# Substitutions in a minibinder against CheD

Our target is the probable chemoreceptor glutamine deamidase CheD.

Target sequence: MMERQNIGIADMKLARGQGTLVTYALGSCIGICLWDPLLKIGALVHIMLPINMETNRTSPFKYADTGIRLTISKMEFMGAKRTRIIAKIAGGAKMFNVPANSNLGNIGQRNIESVHQVLRQEGIRLLKEDVGGSAARTLFFDVATGEGTVKIYGNVERKL

Starting minibinder: NFNIEKEMEEALKNKELKEAKKELKETYKKYKEAKPGSEEAKDLRNVLMAKLQEIKIMLELMQ

Co-folded model of the target and the binder:
């Protein structure tokens, strides 16, 4: 009976036991699946920017550092164990044809690098990823199985 | 003092944004031409939303 839950941009949702978490329109943004395989506690967070640079911001899920850390904390509150949590990620595309050395055109790559760094700092094993390139992605995450699915334009589908 | 390197950086950022907006407009046109409710329209909507978000991020980074 557990159905699909949509995660909006700069947002996060949790599920336990079963259900599908989905987020759309992953351009330079990263969708991050976090999963405790024993307890079947899963989360999907859709971050936009690599590091929280704003001192008094109340949007922690907008940023890789605060978004990942807060999500792990909420999973732990539900009983998840950090040593069991694995990650799968998708996104970080280059949505426009801009120069490779451009600061405006490198947002996707900076997000990928920040997510890698934060996951490493938090001790979370990154199991699979589908990142980079130029295609917008939709990310589906099945909380019961831990399987991810990435869909792109033209009915192309890849498993995480 | 006039800083040619800073002026060139600003000009290049503005050019990049202008080109990105042109690409966005082309995607929007394709979306508007697609049959409502079709799989093509859904795919294009997803691409358009991702590009719109990218423009917002670019503007934020220029501030």
């Amino acid at each position: 009976m557990m159905e699909r839950q949509n995660i909006g941009i700069a947002d996060m949702k949790l599920a336990r036991g079963q259900g599908t978490l989905v987020t759309y329109a992953l351009g330079s943004c990263i969708g991050i699946c976090l999963w405790d395989p024993l307890l079947k506690i899963g989360a999907l967070v859709h971050i936009m920017l690599p590091i929280n640079m704003e001192t008094n911001r109340t949007s922690p899920f907008k940023y890789a550092d605060t978004g990942i850390r807060l999500t792990i904390s909420k999973m732990e509150f539900m009983g998840a164990k950090r040593t069991r949590i694995i990650a799968k990620i998708a996104g970080g595309a280059k949505m426009f044809n801009v120069p490779a050395n451009s600061n405006l055109g490198n947002i996707g790559q900076r997000n990928i690098e920040s997510v890698h760094q934060v996951l490493r700092q938090e001790g979370i094993r990154l199991l699979k990823e589908d990142v980079g390139g130029s295609a917008a992605r939709t990310l589906f995450f099945d909380v019961a199985t831990g399987e991810g699915t990435v869909k792109i334009y033209g009915n192309v589908e890849r498993k995480l | 003092n006039f800083n040619i390197e800073k002026e060139m950086e600003e000009a290049l950022k503005n050019k990049e944004l202008k080109e990105a907006k042109k690409e966005l407009k082309e995607t929007y046109k394709k979306y508007k031409e697609a049959k409502p409710g079709s799989e093509e329209a859904k795919d294009l909507r997803n691409v358009l939303m991702a590009k719109l978000q990218e423009i917002k991020i670019m503007l934020e980074l220029m501030q």

Every structure and binding effect here is computed rather than measured, and the predictions may be mistaken.

## E23V

We begin in the binder's second helix, where E23 rests against target F96 and N97 and hydrogen-bonds to the N97 backbone. Taken alone, E23V is predicted to bind about as tightly as the parent, our name for the best design so far. Valine keeps only the F96 contact, so the hydrogen bond seems dispensable. The parent stays.

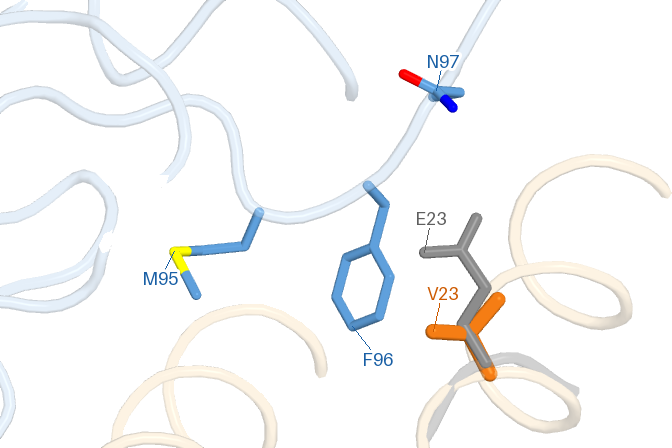
E23V beside target M95, F96 and N97, with the old side chain gray, the new one orange and target residues blue. Throughout, dashed lines are the polar contacts of just the one model drawn; the discussion ignores those that don't recur across predictions.

## A20L/K51L

Next, two substitutions together. Binder A20, in helix 2, touches target F96, while K51, in helix 3, lies against both M95 and F96. The predicted effect on target engagement is a large drop, and we keep the parent.

L20 still meets F96, but L51 reaches only M95. Binder K13 also loses target L104, and binder E16 loses target P99 and S102. Branched leucines may fit poorly around this target loop, though we cannot tell which substitution is responsible.

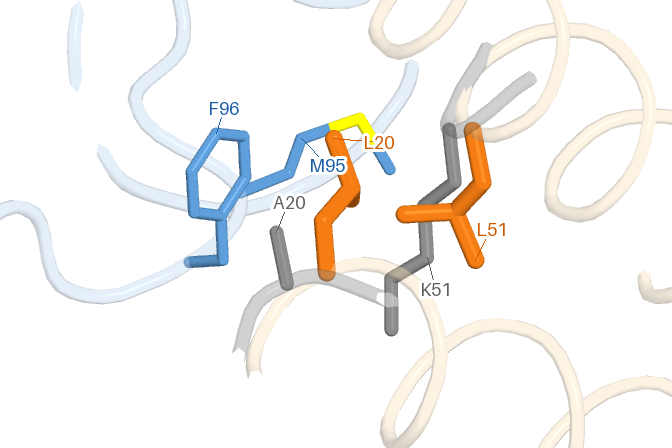
A20L/K51L with target M95 and F96.

## L24E

Binder L24, in helix 2, only grazes target F96. Grafting L24E onto the parent leaves its predicted grip essentially unchanged, so we do not adopt it. Glutamate is just as distant a neighbor, which probably explains why a charge is tolerated here.

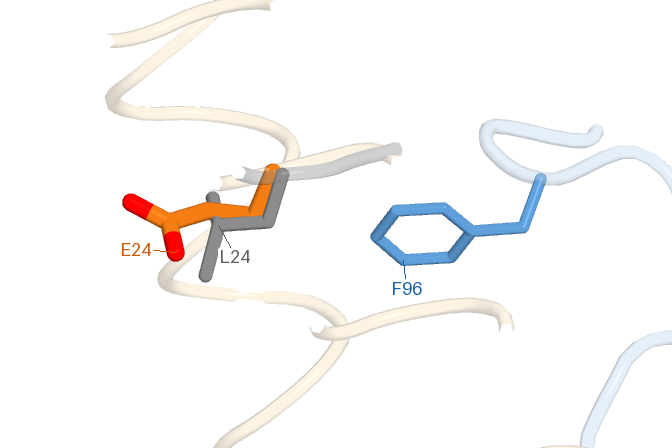
L24E near target F96.

## I55L

Binder I55 presses against target F96 from helix 3. On its own, the I55L variant may well bind as tightly as the parent, according to the prediction. Moving the side chain's branch leaves leucine hardly touching the ring, suggesting that this particular contact contributes little. We retain isoleucine.

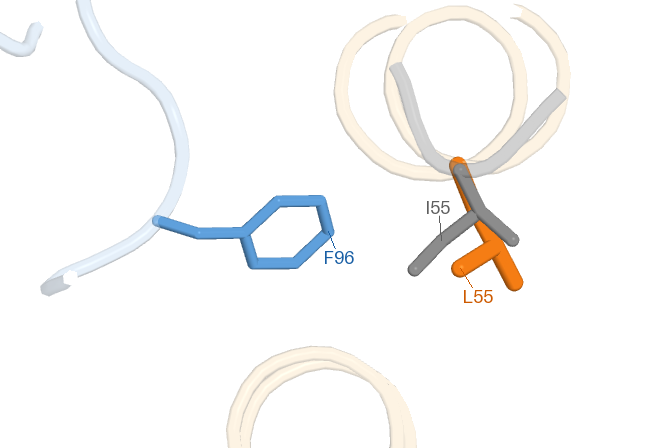
I55L next to target F96.

## L24F

Back to binder L24 and its glancing contact with target F96, now with an aromatic replacement. Modelled engagement for L24F is comparable to the parent's. Two phenylalanines can pack well together, but these scarcely meet, and leucine stays.

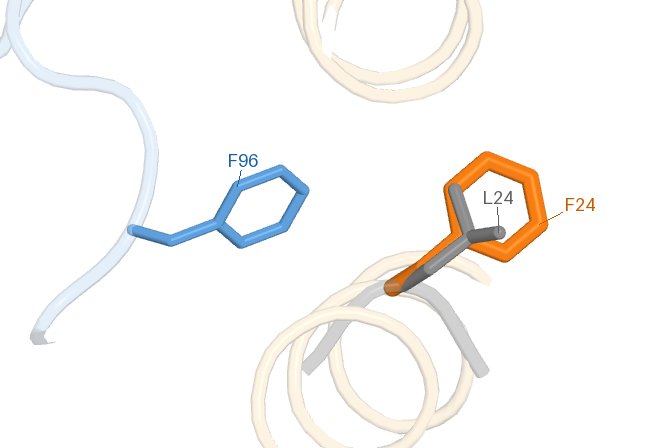
L24F and the ring of target F96.

## E16Y/I57E

Binder E16 sits in a loop, touching target V98 and P99 and hydrogen-bonding to S102. Binder I57, in helix 3, lies against target M48 and I107. Adding E16Y/I57E makes no real difference to the predicted grip.

Y16 contacts target V98, L104 and G105. E57 keeps the isoleucine's partners, adds target L49, and hydrogen-bonds to target S28, while binder E54 loses its own bond to that serine. Gains and losses may cancel, and neither substitution goes forward.

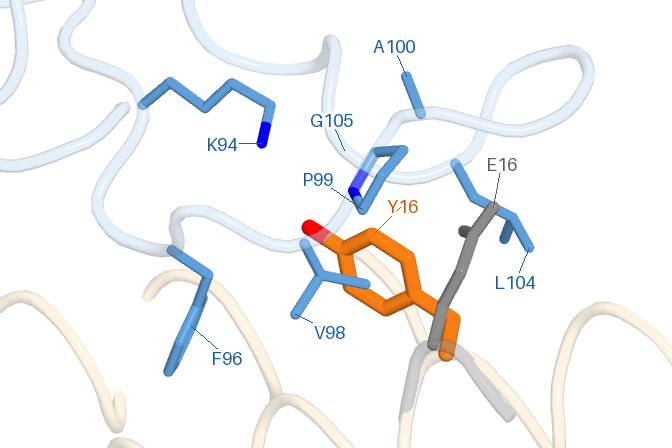
E16Y among target K94, F96, V98, P99, A100, L104 and G105.

## L44F

Binder L44, in helix 3, leans on target Y153. By itself, L44F is expected to bind about as well as the parent, which we keep. The phenylalanine finds no lasting contact, and binder E40 loses its hydrogen bond to Y153. Binder L61 picks up target L49 and M53, which may compensate.

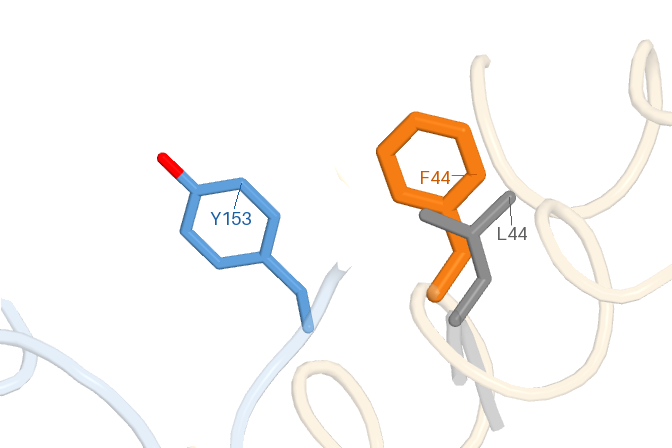
L44F beside target Y153.

## N46I/E54D

Both positions lie in binder helix 3. N46 touches target A25 and hydrogen-bonds to its backbone and to T138. E54 hydrogen-bonds to target S28 and lies against M95 and F96. With N46I/E54D, computed engagement improves, and this variant becomes the parent.

I46 trades hydrogen bonds for packing against target strand residues Y24 and A25. The shorter D54 gives up F96 but bonds to both the side chain and the backbone of S28. Burying a nonpolar group on the strand could help, as could a closer polar fit at the serine. Since they arrive together, we cannot divide the credit.

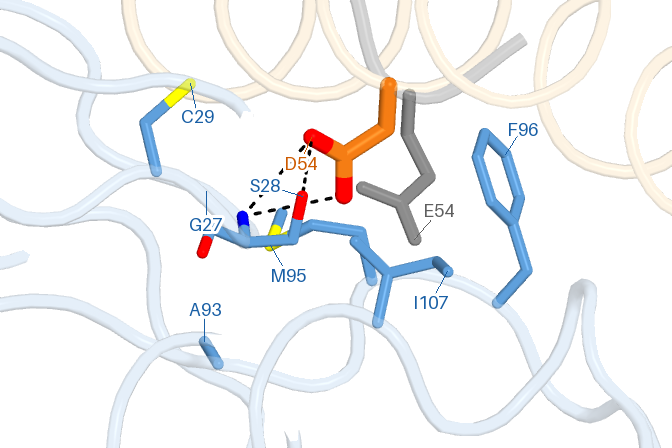
E54D with target G27, S28, C29, A93, M95, F96 and I107.

## K51M

We return to binder K51, which spans target M95 and F96. Grafting K51M onto the new parent leaves its modelled grip much the same. Methionine holds F96 and lets go of M95. Like lysine, it is long and unbranched, so shape may matter more here than charge. Lysine remains.

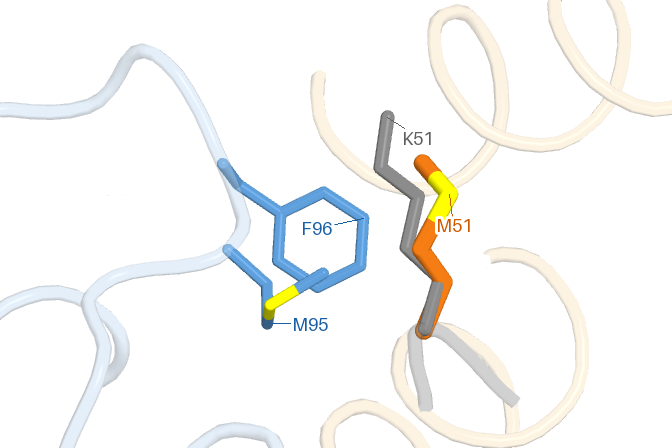
K51M against target M95 and F96.

## E23A/K51M

Now that substitution is paired with alanine in place of binder E23, which touches target F96 and N97 and bonds to the N97 backbone. The E23A/K51M variant may well match the parent in predicted binding. Both new residues contact just F96, so the N97 bond again looks optional. We carry neither forward.

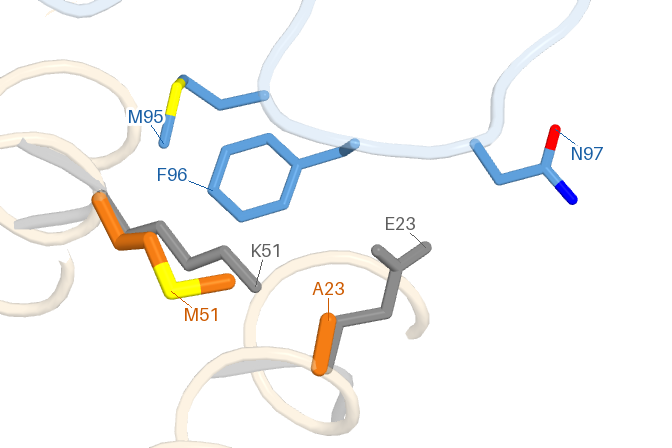
E23A/K51M with target M95, F96 and N97.

## L44M

Here methionine replaces binder L44, the leucine against target Y153. Predicted engagement is on a par with the parent's, and we keep leucine. Like phenylalanine, methionine makes no persistent contact, implying that little depends on packing at this position.

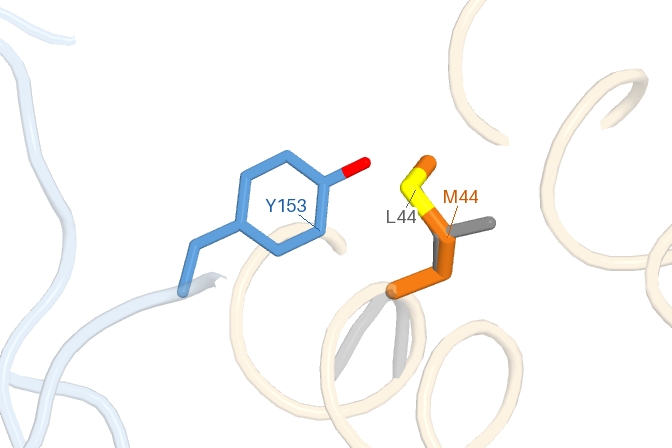
L44M near target Y153.

## E40V

One turn earlier in helix 3, binder E40 only brushes target Y153 in the current parent. Introducing E40V neither tightens nor loosens the computed grip appreciably. Valine hardly reaches the tyrosine either, so there is probably little to gain or lose. The parent stands.

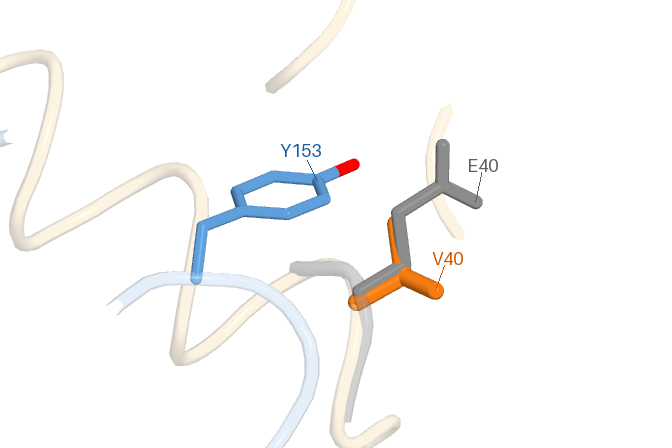
E40V alongside target Y153.

## M49Q/E60I

In binder helix 3, M49 touches target A25, and E60 forms a salt bridge with K62 on a target helix. Taken together, M49Q/E60I is predicted to bind more tightly, and it becomes our parent.

Q49 keeps the A25 contact. I60 gives up the salt bridge and only skims target M48, L49, M53 and K62. Exposed salt bridges often contribute little because water competes for both charges, and a nonpolar residue may suit these neighbors better. Still, the contacts do not clearly explain the gain or assign it to either substitution.

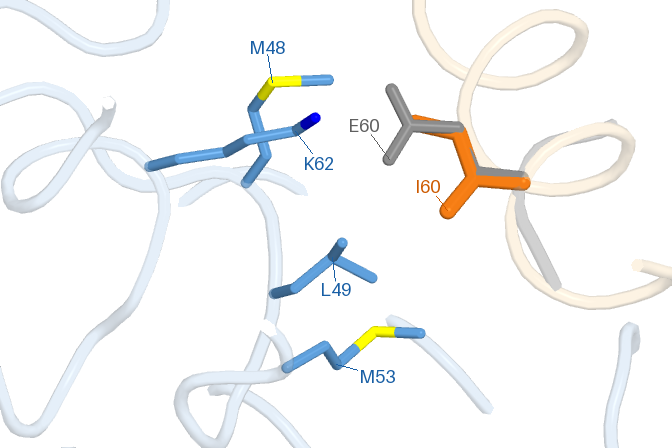
E60I near target M48, L49, M53 and K62.

## E16I/D54E

Binder E16 now touches target V98, P99 and L104 and bonds to S102. Binder D54 contacts target S28 and M95, bonding to the serine's side chain and backbone. For E16I/D54E, modelled engagement is similar to the parent's, so neither is kept.

I16 preserves the packing without the hydrogen bond. E54 loses the backbone bond but still bonds to S28 and regains target F96. Either acid seems workable at 54, unless I16 is masking a cost.

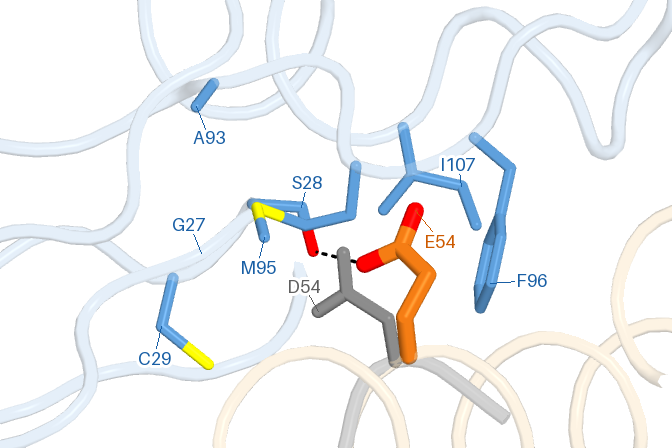
D54E with target G27, S28, C29, A93, M95, F96 and I107.

## L24M

Binder L24, still at the fringe of target F96, now becomes methionine. Grafting this onto the parent leaves the expected grip where it was. Even a flexible chain makes only a marginal contact, presumably because the position is too far away. We keep leucine.

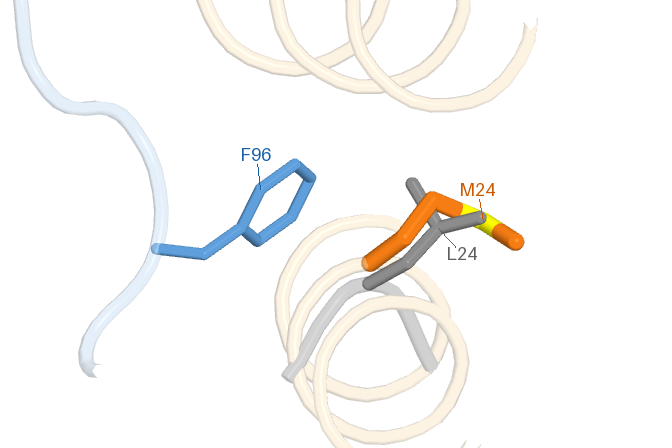
L24M close to target F96.

## L24F in the current parent

Does phenylalanine behave differently now at binder L24, which just brushes target F96? Taken alone, L24F may well bind as tightly as this parent too, by prediction. The ring has no stable target contact, and although binder E16 gains a bond to the backbone of target L104, we see no net benefit. The parent is unchanged.

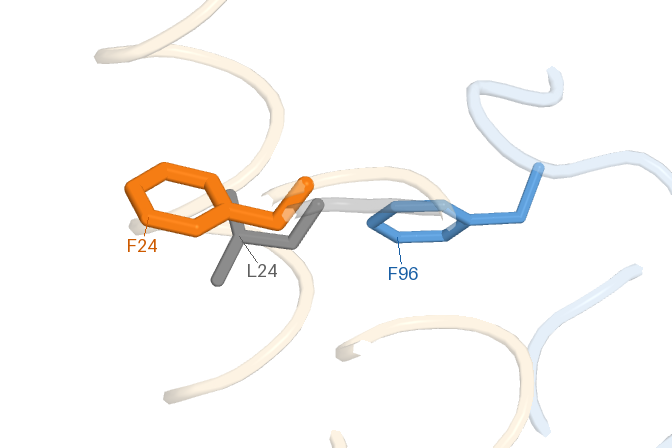
L24F in the current parent, with target F96.

## Q53K

Binder Q53, in helix 3, rests on target I9. The predicted effect of Q53K on engagement is negligible. Lysine keeps I9 and bonds to the backbones of target Y24 and A25, while binder Q49 loses A25. The cost of pulling a charged group out of water may offset the new bonds. Glutamine stays.

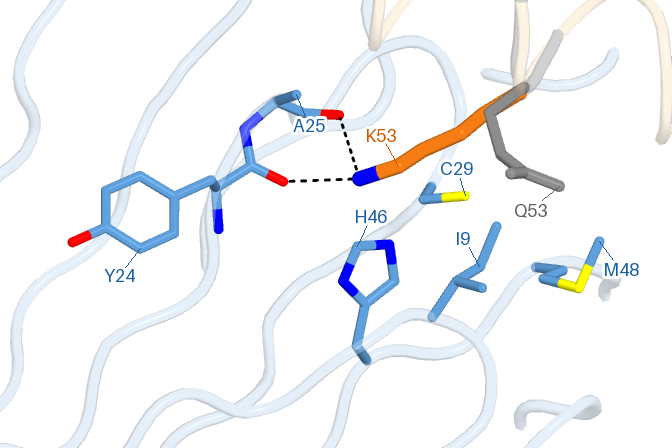
Q53K among target I9, Y24, A25, C29, H46 and M48.

## A20P

We revisit binder A20, the alanine against target F96 early in helix 2. Grafting A20P onto the parent improves its predicted grip, and we adopt it.

Proline touches both F96 and V98 of the target. Meanwhile, binder K13 loses target L104, and binder E16 loses target V98 and S102. Proline is often tolerated near the start of a helix, and its compact, rigid ring may fit this nonpolar spot in a way that leucine does not. This time a single substitution accounts for the gain.

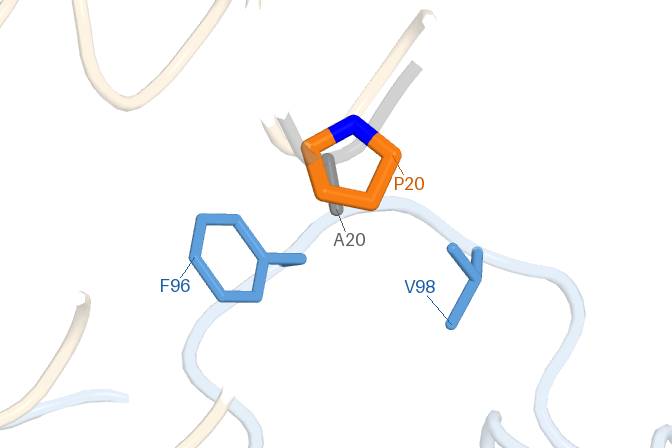
A20P against target F96 and V98.

## E39A/D54Y

In binder helix 3, E39 scarcely reaches target N155. D54 sits against target G27, S28 and M95, bonding to the side chain and backbone of S28. The E39A/D54Y variant is predicted to bind less tightly than the parent, and we set it aside.

A39 has no lasting contact. Y54 spreads over target S28, K94, M95, F96 and I107 and bonds to the L104 backbone, but the S28 hydrogen bonds disappear. Binder Q53 also loses its bond to the target A25 backbone, and binder L61 loses target L104. The bulky ring is the likelier cause, since E39 is peripheral, but no variant separates the two.

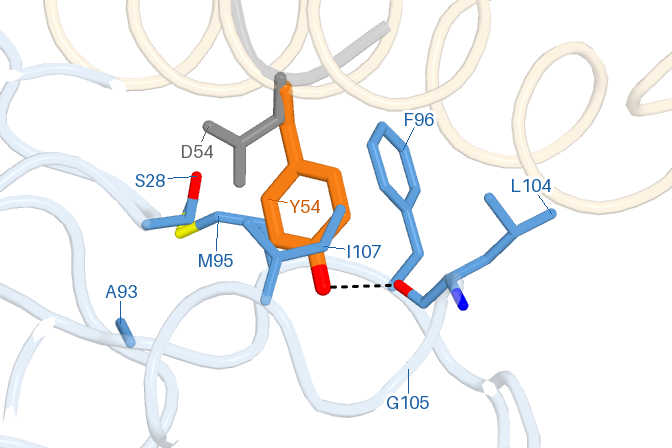
D54Y with target S28, A93, M95, F96, L104, G105 and I107.

## What CheD wants from a binder

Our best design carries A20P, N46I, M49Q, E54D and E60I. It is predicted to bind far better than the starting minibinder, and its modelled interface is confident.

Final sequence: NFNIEKEMEEALKNKELKEPKKELKETYKKYKEAKPGSEEAKDLRIVLQAKLQDIKIMLILMQ

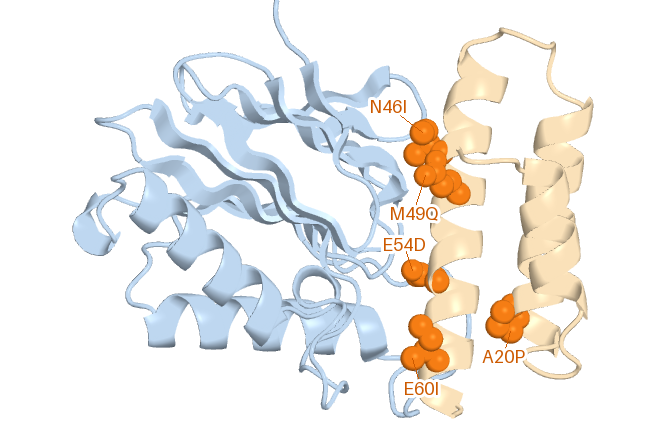
The final complex, with the target pale blue, the binder pale orange and side chains that differ from the start as orange spheres.

Binder helix 3 carries most of the interface, and the predictions favor nonpolar packing around a polar anchor. That anchor is an acid at binder 54, aspartate or glutamate, bonding to target S28. To one side, binder I46, Q49 and A50 cover target A25, with I46 also reaching Y24, and Q53 or a lysine offers a hydrogen bond to the strand's backbone. Farther along, binder D43 bonds to the backbone of target G154. To the other side, binder I57, M58, L61 and M62 meet the nonpolar patch of target M48, L49, L104 and I107, though D43, A50, M58, L61 and M62 are never varied here.

Around target F96, the predictions favor a compact proline at binder 20 and a long, unbranched chain at 51. Glutamine at binder 49 and isoleucine at 60 are favored as a pair, even at the price of a salt bridge. Binder positions 16, 23, 24, 40, 44 and 55 accept the replacements tried, with no predicted gain.

What the predictions discourage is leucine at both 20 and 51 and, probably, a bulky aromatic at 54. On this target, a side chain that fits its site appears to matter more than one that touches many neighbors.